# Editing an antibody Fv against a Sutterellaceae transcriptional regulator

The target is a transcriptional regulator from Sutterellaceae, or possibly one domain of it.

Target: MTLDQFLKQVGRGSAKKLAEAVGVPTSNVSMWRSGKQRPPADKCKLIEQATLGAVTRKELRPDIFD

Starting Fv: VH: EVQLVESGGGVVQPGRSLRLSCAASEFTFSDYVMHWVRQAPGKGLEWVALIFDDGSVKYYADSVKGRFTISRDNSKNTLYLQMNSLRAEDTAVYYCARFKKNGRSGLFFMDVWGQGTTVTVSS VL: EIVMTQSPAFMSATPGDKVNISCKASQDIRRNLNWYQQKPGEAAIFIIQEASILAPGISPRFSGSGYGTDFTLTINNIESEDAAYYFCLQLQMLTGTFGGGTKVEIK

Computed backbone of the complex, before any changes:
């Protein structure tokens, strides 16, 4: 599933929790879920682990990961 | 067989510190996210802390944030919980648990738990 | 925070009974609910993933159902070895929350 779909499903405060966990400002997560920026390669693994596999690194960056 | 064995529990006074260890065997410890979970006497389970497989991310329950530190040594296959400024409400059995990725769904779940180590904080 | 309300807290069953244990989530968690069994003095063991998927090596007498907020663990033809503490865990992001648990005794 996409990051935006996942954060909507989990609900209020999830973007802030993700940002805290992976060590970025919440605005970075907002840009990632809107598609204005794509997450850097080193954050994709952290997002996959933080979302317990629901948002894969391949979903986030198919240009980098198989 | 995959095993997790906790140690380091004991009886301590409030304000003191303890360090818990969790020894892992029969799996590649460095591939797994690890958790600490606790259960107070006569109460339900409460999540305490997690640490990512490479140690890069640590996350804590609000009740222990600033007092407890989770860490791991992947070369020794050991997970740690440093518990400082202990309070009576920290009295519990402490379990370590591993996250496993389901090979088909890709979703993670807690698949293996230790038997627990008991921490008693009393004056 | 998602609150898991588990019921009953305690039950007594006779061998051969069918028993149901309930977990209710304070919000929609889809199928992101797991079930565990813990016997006294032992490590908890994993029995159900994603509300209904039976763990390898677990007796098919165990089954799970539910979606959204209401979930049930069913033990068919209960045996004396099934006496244990049963708990649910919702798990979506980073960490999760546990149900209060159900102690099952066999007469």
């Amino acid at each position: 599933m996409t990051l935006d779909q996942f954060l909507k499903q989990v609900g209020r405060g999830s973007a802030k929790k993700l940002a805290e966990a992976v060590g970025v400002p919440t605005s970075n997560v907002s840009m990632w879920r809107s598609g204005k920026q794509r997450p850097p390669a080193d954050k994709c693994k952290l997002i996959e682990q933080a979302t317990l596999g629901a948002v894969t690194r391949k979903e986030l960056r198919p240009d980098i990961f198989d | 067989e995959v095993q997790l064995v906790e140690s380091g529990g004991g009886v301590v006074q409030p304000g003191r510190s303890l360090r818990l260890s969790c020894a892992a065997s029969e799996f590649t410890f460095s591939d797994y996210v690890m958790h600490w979970v606790r259960q107070a006497p006569g109460k339900g389970l409460e999540w305490v802390a997690l640490i990512f497989d490479d140690g890069s991310v640590k996350y804590y329950a609000d009740s222990v944030k600033g007092r407890f530190t989770i860490s791991r040594d992947n070369s020794k296959n050991t997970l740690y919980l440093q518990m400082n400024s202990l309070r009576a409400e920290d009295t519990a059995v402490y379990y370590c648990a591993r996250f496993k990725k389901n090979g088909r769904s890709g979703l993670f779940f807690m698949d293996v738990w230790g038997q627990g180590t008991t921490v008693t904080v009393s004056s | 925070e998602i609150v898991m309300t588990q019921s009953p807290a305690f039950m007594s069953a006779t061998p051969g009974d069918k028993v149901n244990i309930s977990c209710k989530a304070s919000q929609d968690i889809r199928r992101n609910l797991n079930w565990y069994q813990q016997k006294p003095g032992e490590a908890a063991i994993f029995i159900i993933q994603e509300a209904s998927i039976l763990a390898p090596g677990i007796s098919p007498r165990f089954s799970g159902s539910g979606y959204g907020t209401d979930f049930t663990l069913t033990i068919n033809n209960i045996e004396s070895e099934d006496a244990a503490y049963y708990f649910c865990l919702q798990l979506q992001m980073l960490t999760g929350t546990f149900g209060g648990g159900t102690k099952v005794e066999i007469k």

Numbering is sequential along each chain. Binder residues are tagged VH or VL, and untagged residues belong to the target.

The starting Fv covers a largely helical face and the loop around L52. VH F52 rests against L46, Q49 and A50, while VH D53 and VH K101 form salt bridges with K45 and E48. VH F99, VH F108 and VL L91 gather around L52, and VL M93 and VL L94 lie beside K17.

All structures and outcomes here are computer predictions, not measurements. Each mutant is built on the reference, the best design so far, and compared with it.

## VL M93→Q/L94→M

VL M93 lies against F6, S14, K17 and L18. VL L94 touches K17, A21 and A50, with a backbone hydrogen bond to A50. When these edits enter the reference, predicted binding declines sharply. The mutant cannot be placed reliably. Polar glutamine may suit the greasy F6/L18 patch poorly, though either edit could be responsible.

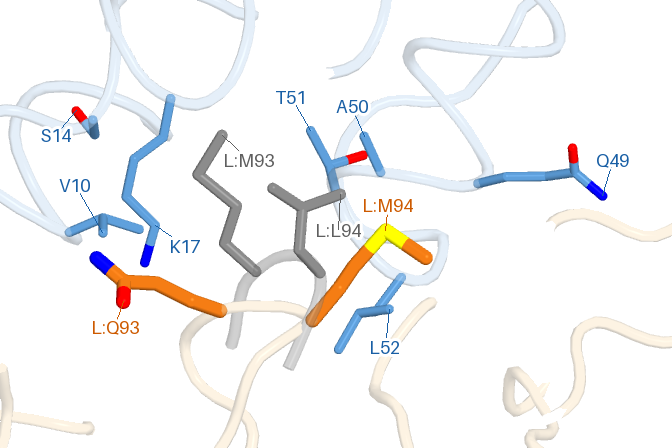
VL M93→Q/L94→M overlaid on the earlier pose near V10, K17 and A50, with old side chains gray, new ones orange and target residues blue. Dashes in these pictures mark polar contacts in a single prediction; some don't hold up in repeat predictions, and the text doesn't count them.

## VH F52→L / VL Q92→G

VH F52 covers L46, Q49 and A50, while VL Q92 only grazes F6, V10, L52 and their neighbors. Introduced together, the edits give a much lower predicted affinity. The pose becomes uncertain. Leucine may cover less of the helix than the ring does, and glycine may loosen CDR-L3.

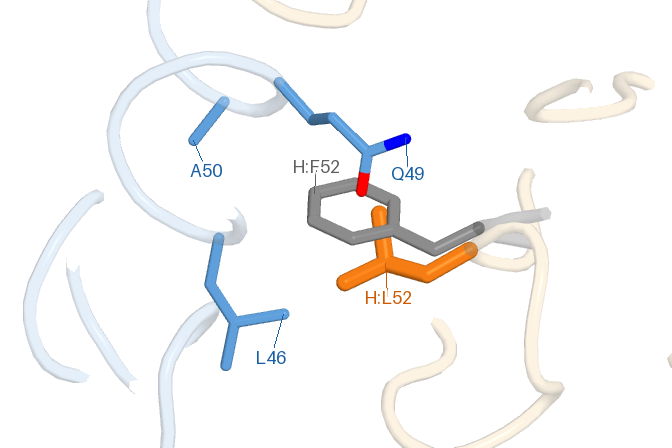
VH F52→L overlaid on the earlier pose, beside L46, Q49 and A50.

## VL R30→N/L94→T

VL R30 hydrogen-bonds to Q9, and VL L94 sits against K17, A21 and A50. In the model, this pair makes the Fv bind far worse. No dependable pose emerges. Both replacements are shorter and may fall short of the old partners.

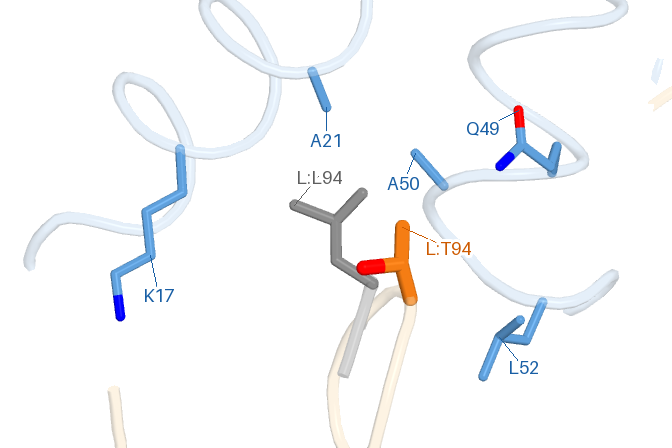
VL L94→T near K17, A21 and A50.

## VH V33→M/G106→N

VH V33 just brushes Q49, and VH G106 does the same to L52 and G53. What these edits do to predicted binding is strengthen it greatly, and the mutant becomes the reference.

VH M33 now reaches Q49 and L52, and VH N106 rests on T56. VH F108 also meets Q49, while VH D53 gains a backbone hydrogen bond with Q49 and loses its K45 salt bridge. Larger side chains probably fill unused space, but the credit cannot be divided between them.

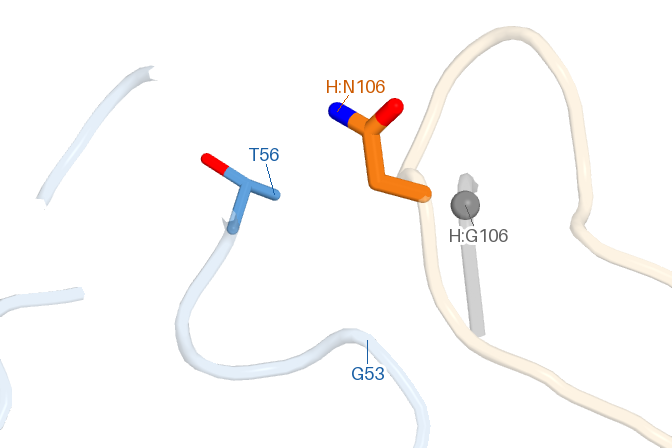
VH G106→N beside G53 and T56.

## VL L91→G/T95→S

VL L91 presses against L52, which VL T95 only skims. Against the reference, this mutant is at a large predicted disadvantage. Its placement is unresolved. Trimming both side chains plausibly removes nonpolar cover from L52.

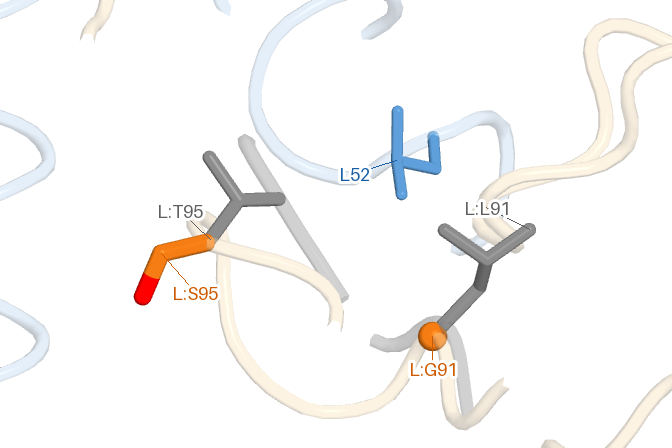
VL L91→G/T95→S overlaid on the earlier pose, next to L52.

## VH F52→W/K101→R

VH F52 lies on L46, Q49 and A50, and VH K101 now has only slight contact with E48. When both are replaced, predicted binding falls steeply.

The pose shifts. VH W52 adds A21, VH R101 hydrogen-bonds to the backbone of T51 and L52, and VH D54 engages K45 and Q49. However, VH N106 leaves T56 and VH L107 leaves A54. The bulkier residues may push the Fv out of a better fit.

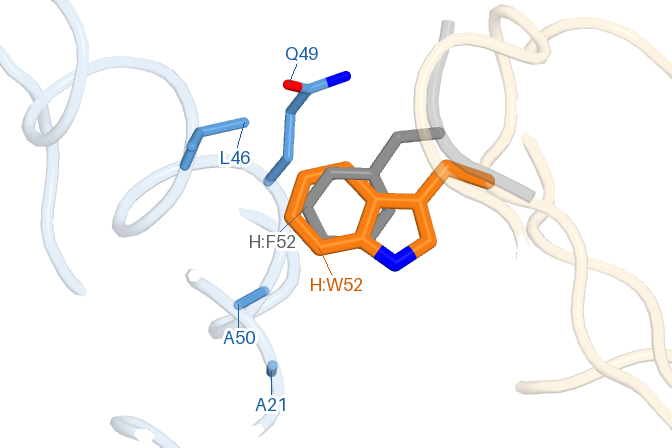
VH F52→W with A21, L46, Q49 and A50.

## VH R104→D / VL R30→H

VH R104 has no lasting target contact, and VL R30 leans on Q9. Introduced into the Fv, these edits leave the computed affinity badly compromised. The mutant docks differently, with VL H30 against E20 and VH D104 faintly touching R12. The loss of positive charge might matter, but the contacts do not explain the move.

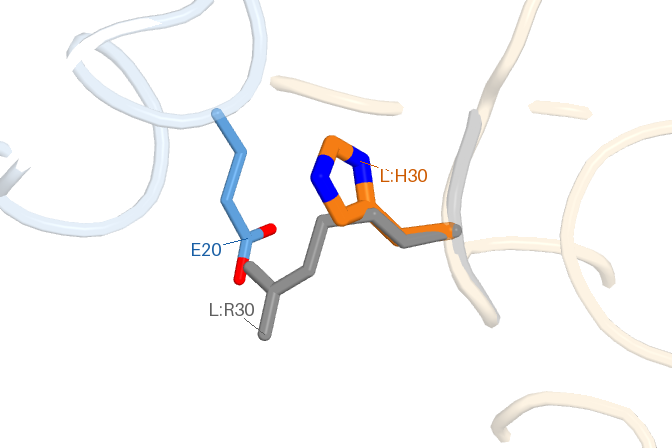
VL R30→H near E20, with the old binder overlaid on the new pose.

## VH Y59→F/F99→W

VH Y59 lightly touches K17, and VH F99 sits against L52. These edits are predicted to make the Fv a much poorer binder. The model settles on no clear arrangement. Tryptophan may crowd L52, or the tyrosine hydroxyl may matter more than its light contact suggests.

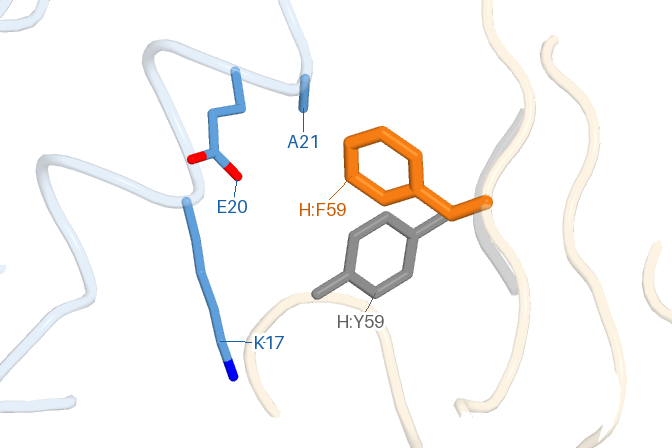
VH Y59→F overlaid on the earlier pose, near K17, E20 and A21.

## VH D53→Y / VL R30→S

VH D53 hydrogen-bonds to Q49, and VL R30 contacts Q9. The predicted effect on binding is to weaken it severely. In a different pose, VH Y53 bonds to the V10 backbone and VL S30 has no stable partner. A large ring may not fit the polar spot that aspartate occupies.

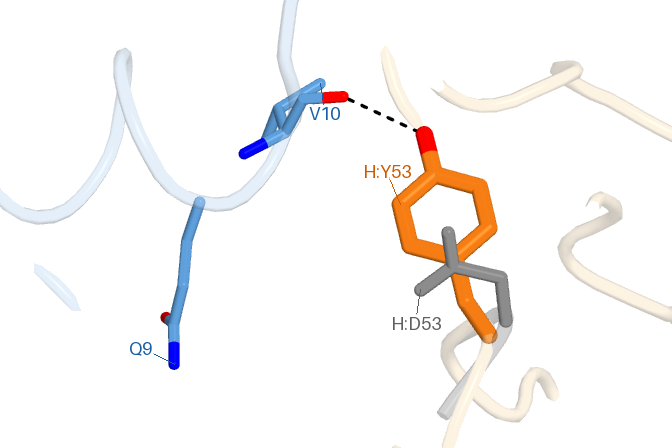
VH D53→Y near Q9 and V10, with the old binder overlaid on the new pose.

## VH M33→N / VL I29→H

VH M33 rests on Q49 and L52, while VL I29 scarcely reaches Q9. Between mutant and reference, the predicted advantage goes to the mutant. It becomes the reference, retaining VH N106.

VH N33 hydrogen-bonds to Q49, and VL H29 bonds to Q9 while lying against V10. VH D53 trades its backbone bond with Q49 for the K45 salt bridge. VL Q27 regains its bond to the V10 backbone, and VL R30 leaves Q9. Polar partners seem to suit these target glutamines, although neither edit is tested alone.

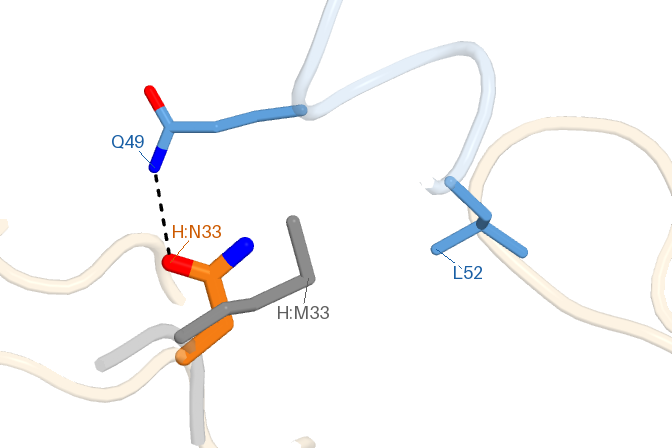
VH M33→N beside Q49 and L52.

## VH D53→E/F108→H

VH D53 pairs with K45 and Q49. VH F108 covers L52 and G53 and bonds backbone to backbone with L52. With these edits in the reference, predicted binding drops heavily.

VH E53 keeps Q49 but misses K45, and VH H108 loses steady contact. VH N33, VH N106 and VH L107 also lose their partners. A smaller, more polar ring may fail to hold CDR-H3 against the target loop.

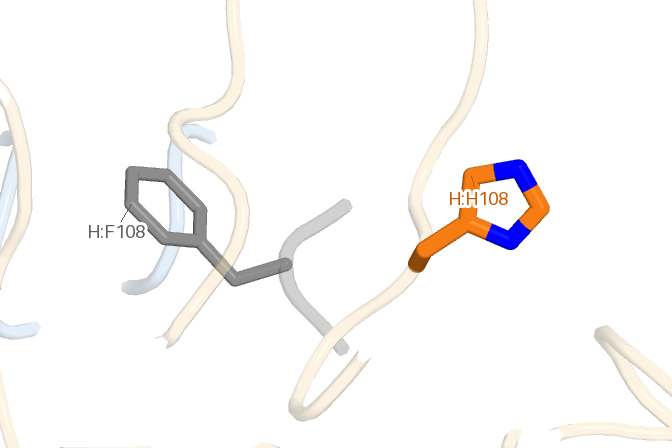
VH F108→H, with the old binder overlaid on the new pose and no target residue close enough to draw.

## VH K101→R/F108→W

VH K101 forms a salt bridge with E48, close to the like-charged R57, and VH F108 lies over L52 and G53. Together, the edits give a lower predicted affinity, though the fall is not drastic.

VH W108 keeps the backbone bond and contact with L52, exchanging G53 for Q49. VH R101 finds no consistent partner. The missing salt bridge may account for the cost, while a large aromatic preserves much of the loop contact.

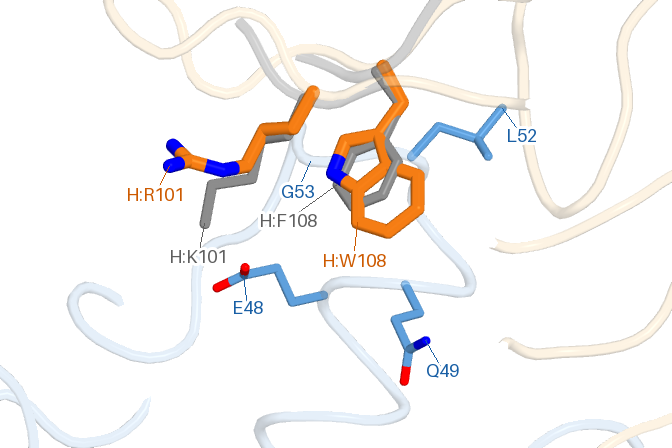
VH K101→R/F108→W with E48, Q49, L52 and G53.

## VH D53→Y / VL M93→G

VH D53 engages K45 and Q49, and VL M93 spans F6, V10, S14, K17 and L18. This pair makes the Fv bind far worse in the prediction. No trustworthy pose remains. Tyrosine gives up the charge facing K45, and glycine presumably leaves a broad patch uncovered.

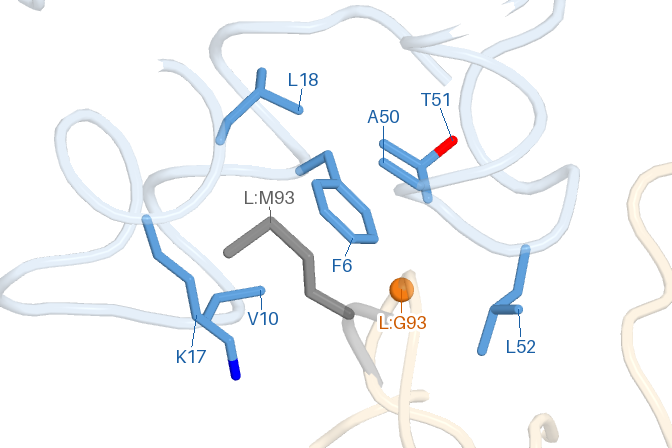
VL M93→G overlaid on the earlier pose, near F6, V10, K17 and L18.

## VL L91→R/L94→M

VL L91 touches L52, and VL L94 meets K17, A21 and A50. What the edits do to modelled binding is weaken it greatly. The docking is uncertain. Arginine would bring a charge against nonpolar L52, and methionine may not reproduce leucine's branched shape.

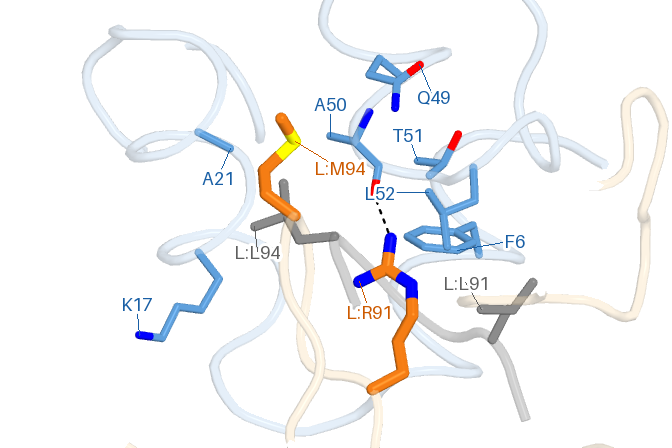
VL L91→R/L94→M with K17, A21, A50 and L52.

## VH Y59→T / VL H29→N

VH Y59 lies against K17, while VL H29 bonds to Q9 and touches V10. Here the predicted advantage stays with the reference by a wide margin. The mutant has no well-defined position. Both edits remove rings, so lost surface contact is a plausible cause.

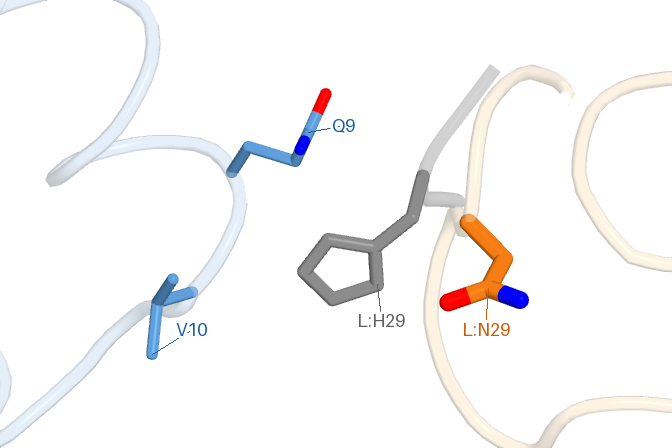
VL H29→N overlaid on the earlier pose, beside Q9 and V10.

## VH F99→T/L107→R

VH F99 contacts L52, and VH L107 contacts A54. When these edits are made, predicted binding declines steeply. VH R107 still rests on A54, but VH T99 no longer holds the target, and VL Q27 loses V10. Threonine is probably too small to reach L52, though the added charge may also contribute.

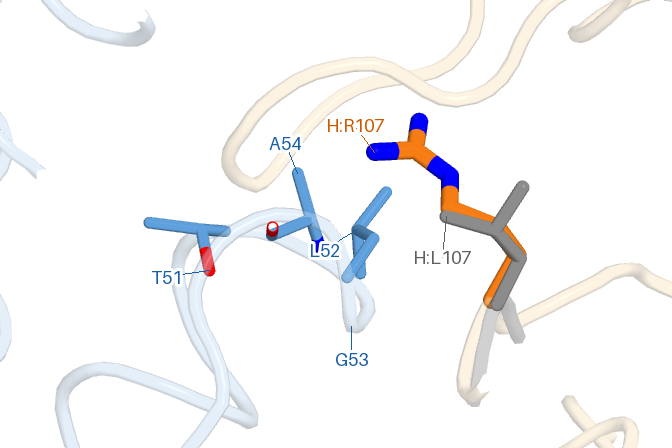
VH L107→R near L52, G53 and A54.

## VH N33→D/F52→L

VH N33 hydrogen-bonds to Q49, beside VH F52 on L46, Q49 and A50. Introduced into the reference, the edits give a far weaker predicted affinity. The pose cannot be established. Aspartate lacks asparagine's hydrogen-bond donor, and leucine again may leave the helix less well covered.

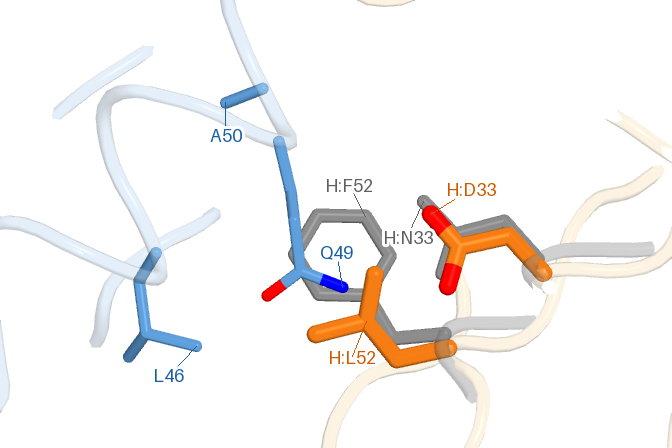
VH N33→D/F52→L overlaid on the earlier pose, with L46, Q49 and A50.

## The resulting design

The best design carries VH V33→N/G106→N / VL I29→H. It has a confidently modelled interface and is predicted to bind far better than the start.

Final Fv: VH: EVQLVESGGGVVQPGRSLRLSCAASEFTFSDYNMHWVRQAPGKGLEWVALIFDDGSVKYYADSVKGRFTISRDNSKNTLYLQMNSLRAEDTAVYYCARFKKNGRSNLFFMDVWGQGTTVTVSS VL: EIVMTQSPAFMSATPGDKVNISCKASQDHRRNLNWYQQKPGEAAIFIIQEASILAPGISPRFSGSGYGTDFTLTINNIESEDAAYYFCLQLQMLTGTFGGGTKVEIK

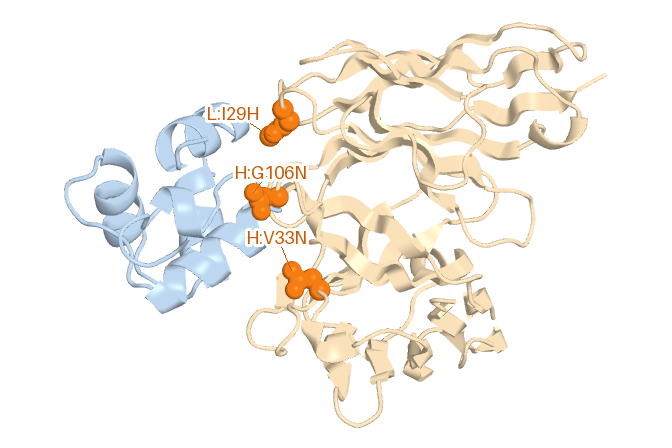
The final complex, with the target pale blue, the binder pale orange and side chains that differ from the start as orange spheres.

## What this target wants

The predictions favor a preserved hydrophobic center. VH F99, VH F108 and VL L91 surround L52, and VH F52 covers L46 and A50. VL M93 supplies a long nonpolar chain across F6, V10 and L18, with VL L94 against A21 and A50. Backbone bonds to L52 and A50 accompany this packing.

Around that center, they favor matched polar partners: VH N33 for Q49, VL H29 for Q9, acidic VH D53 for K45 and VH K101 for E48. VH Y59 lies along K17, and VH N106 extends the contact to T56. The predicted gains come from positions that initially make only glancing contact.

The predictions argue against shrinking the central side chains or making them polar, and even mutants with tryptophan in place of phenylalanine fare worse. Because every mutant carries paired edits, these preferences for individual positions remain inferences.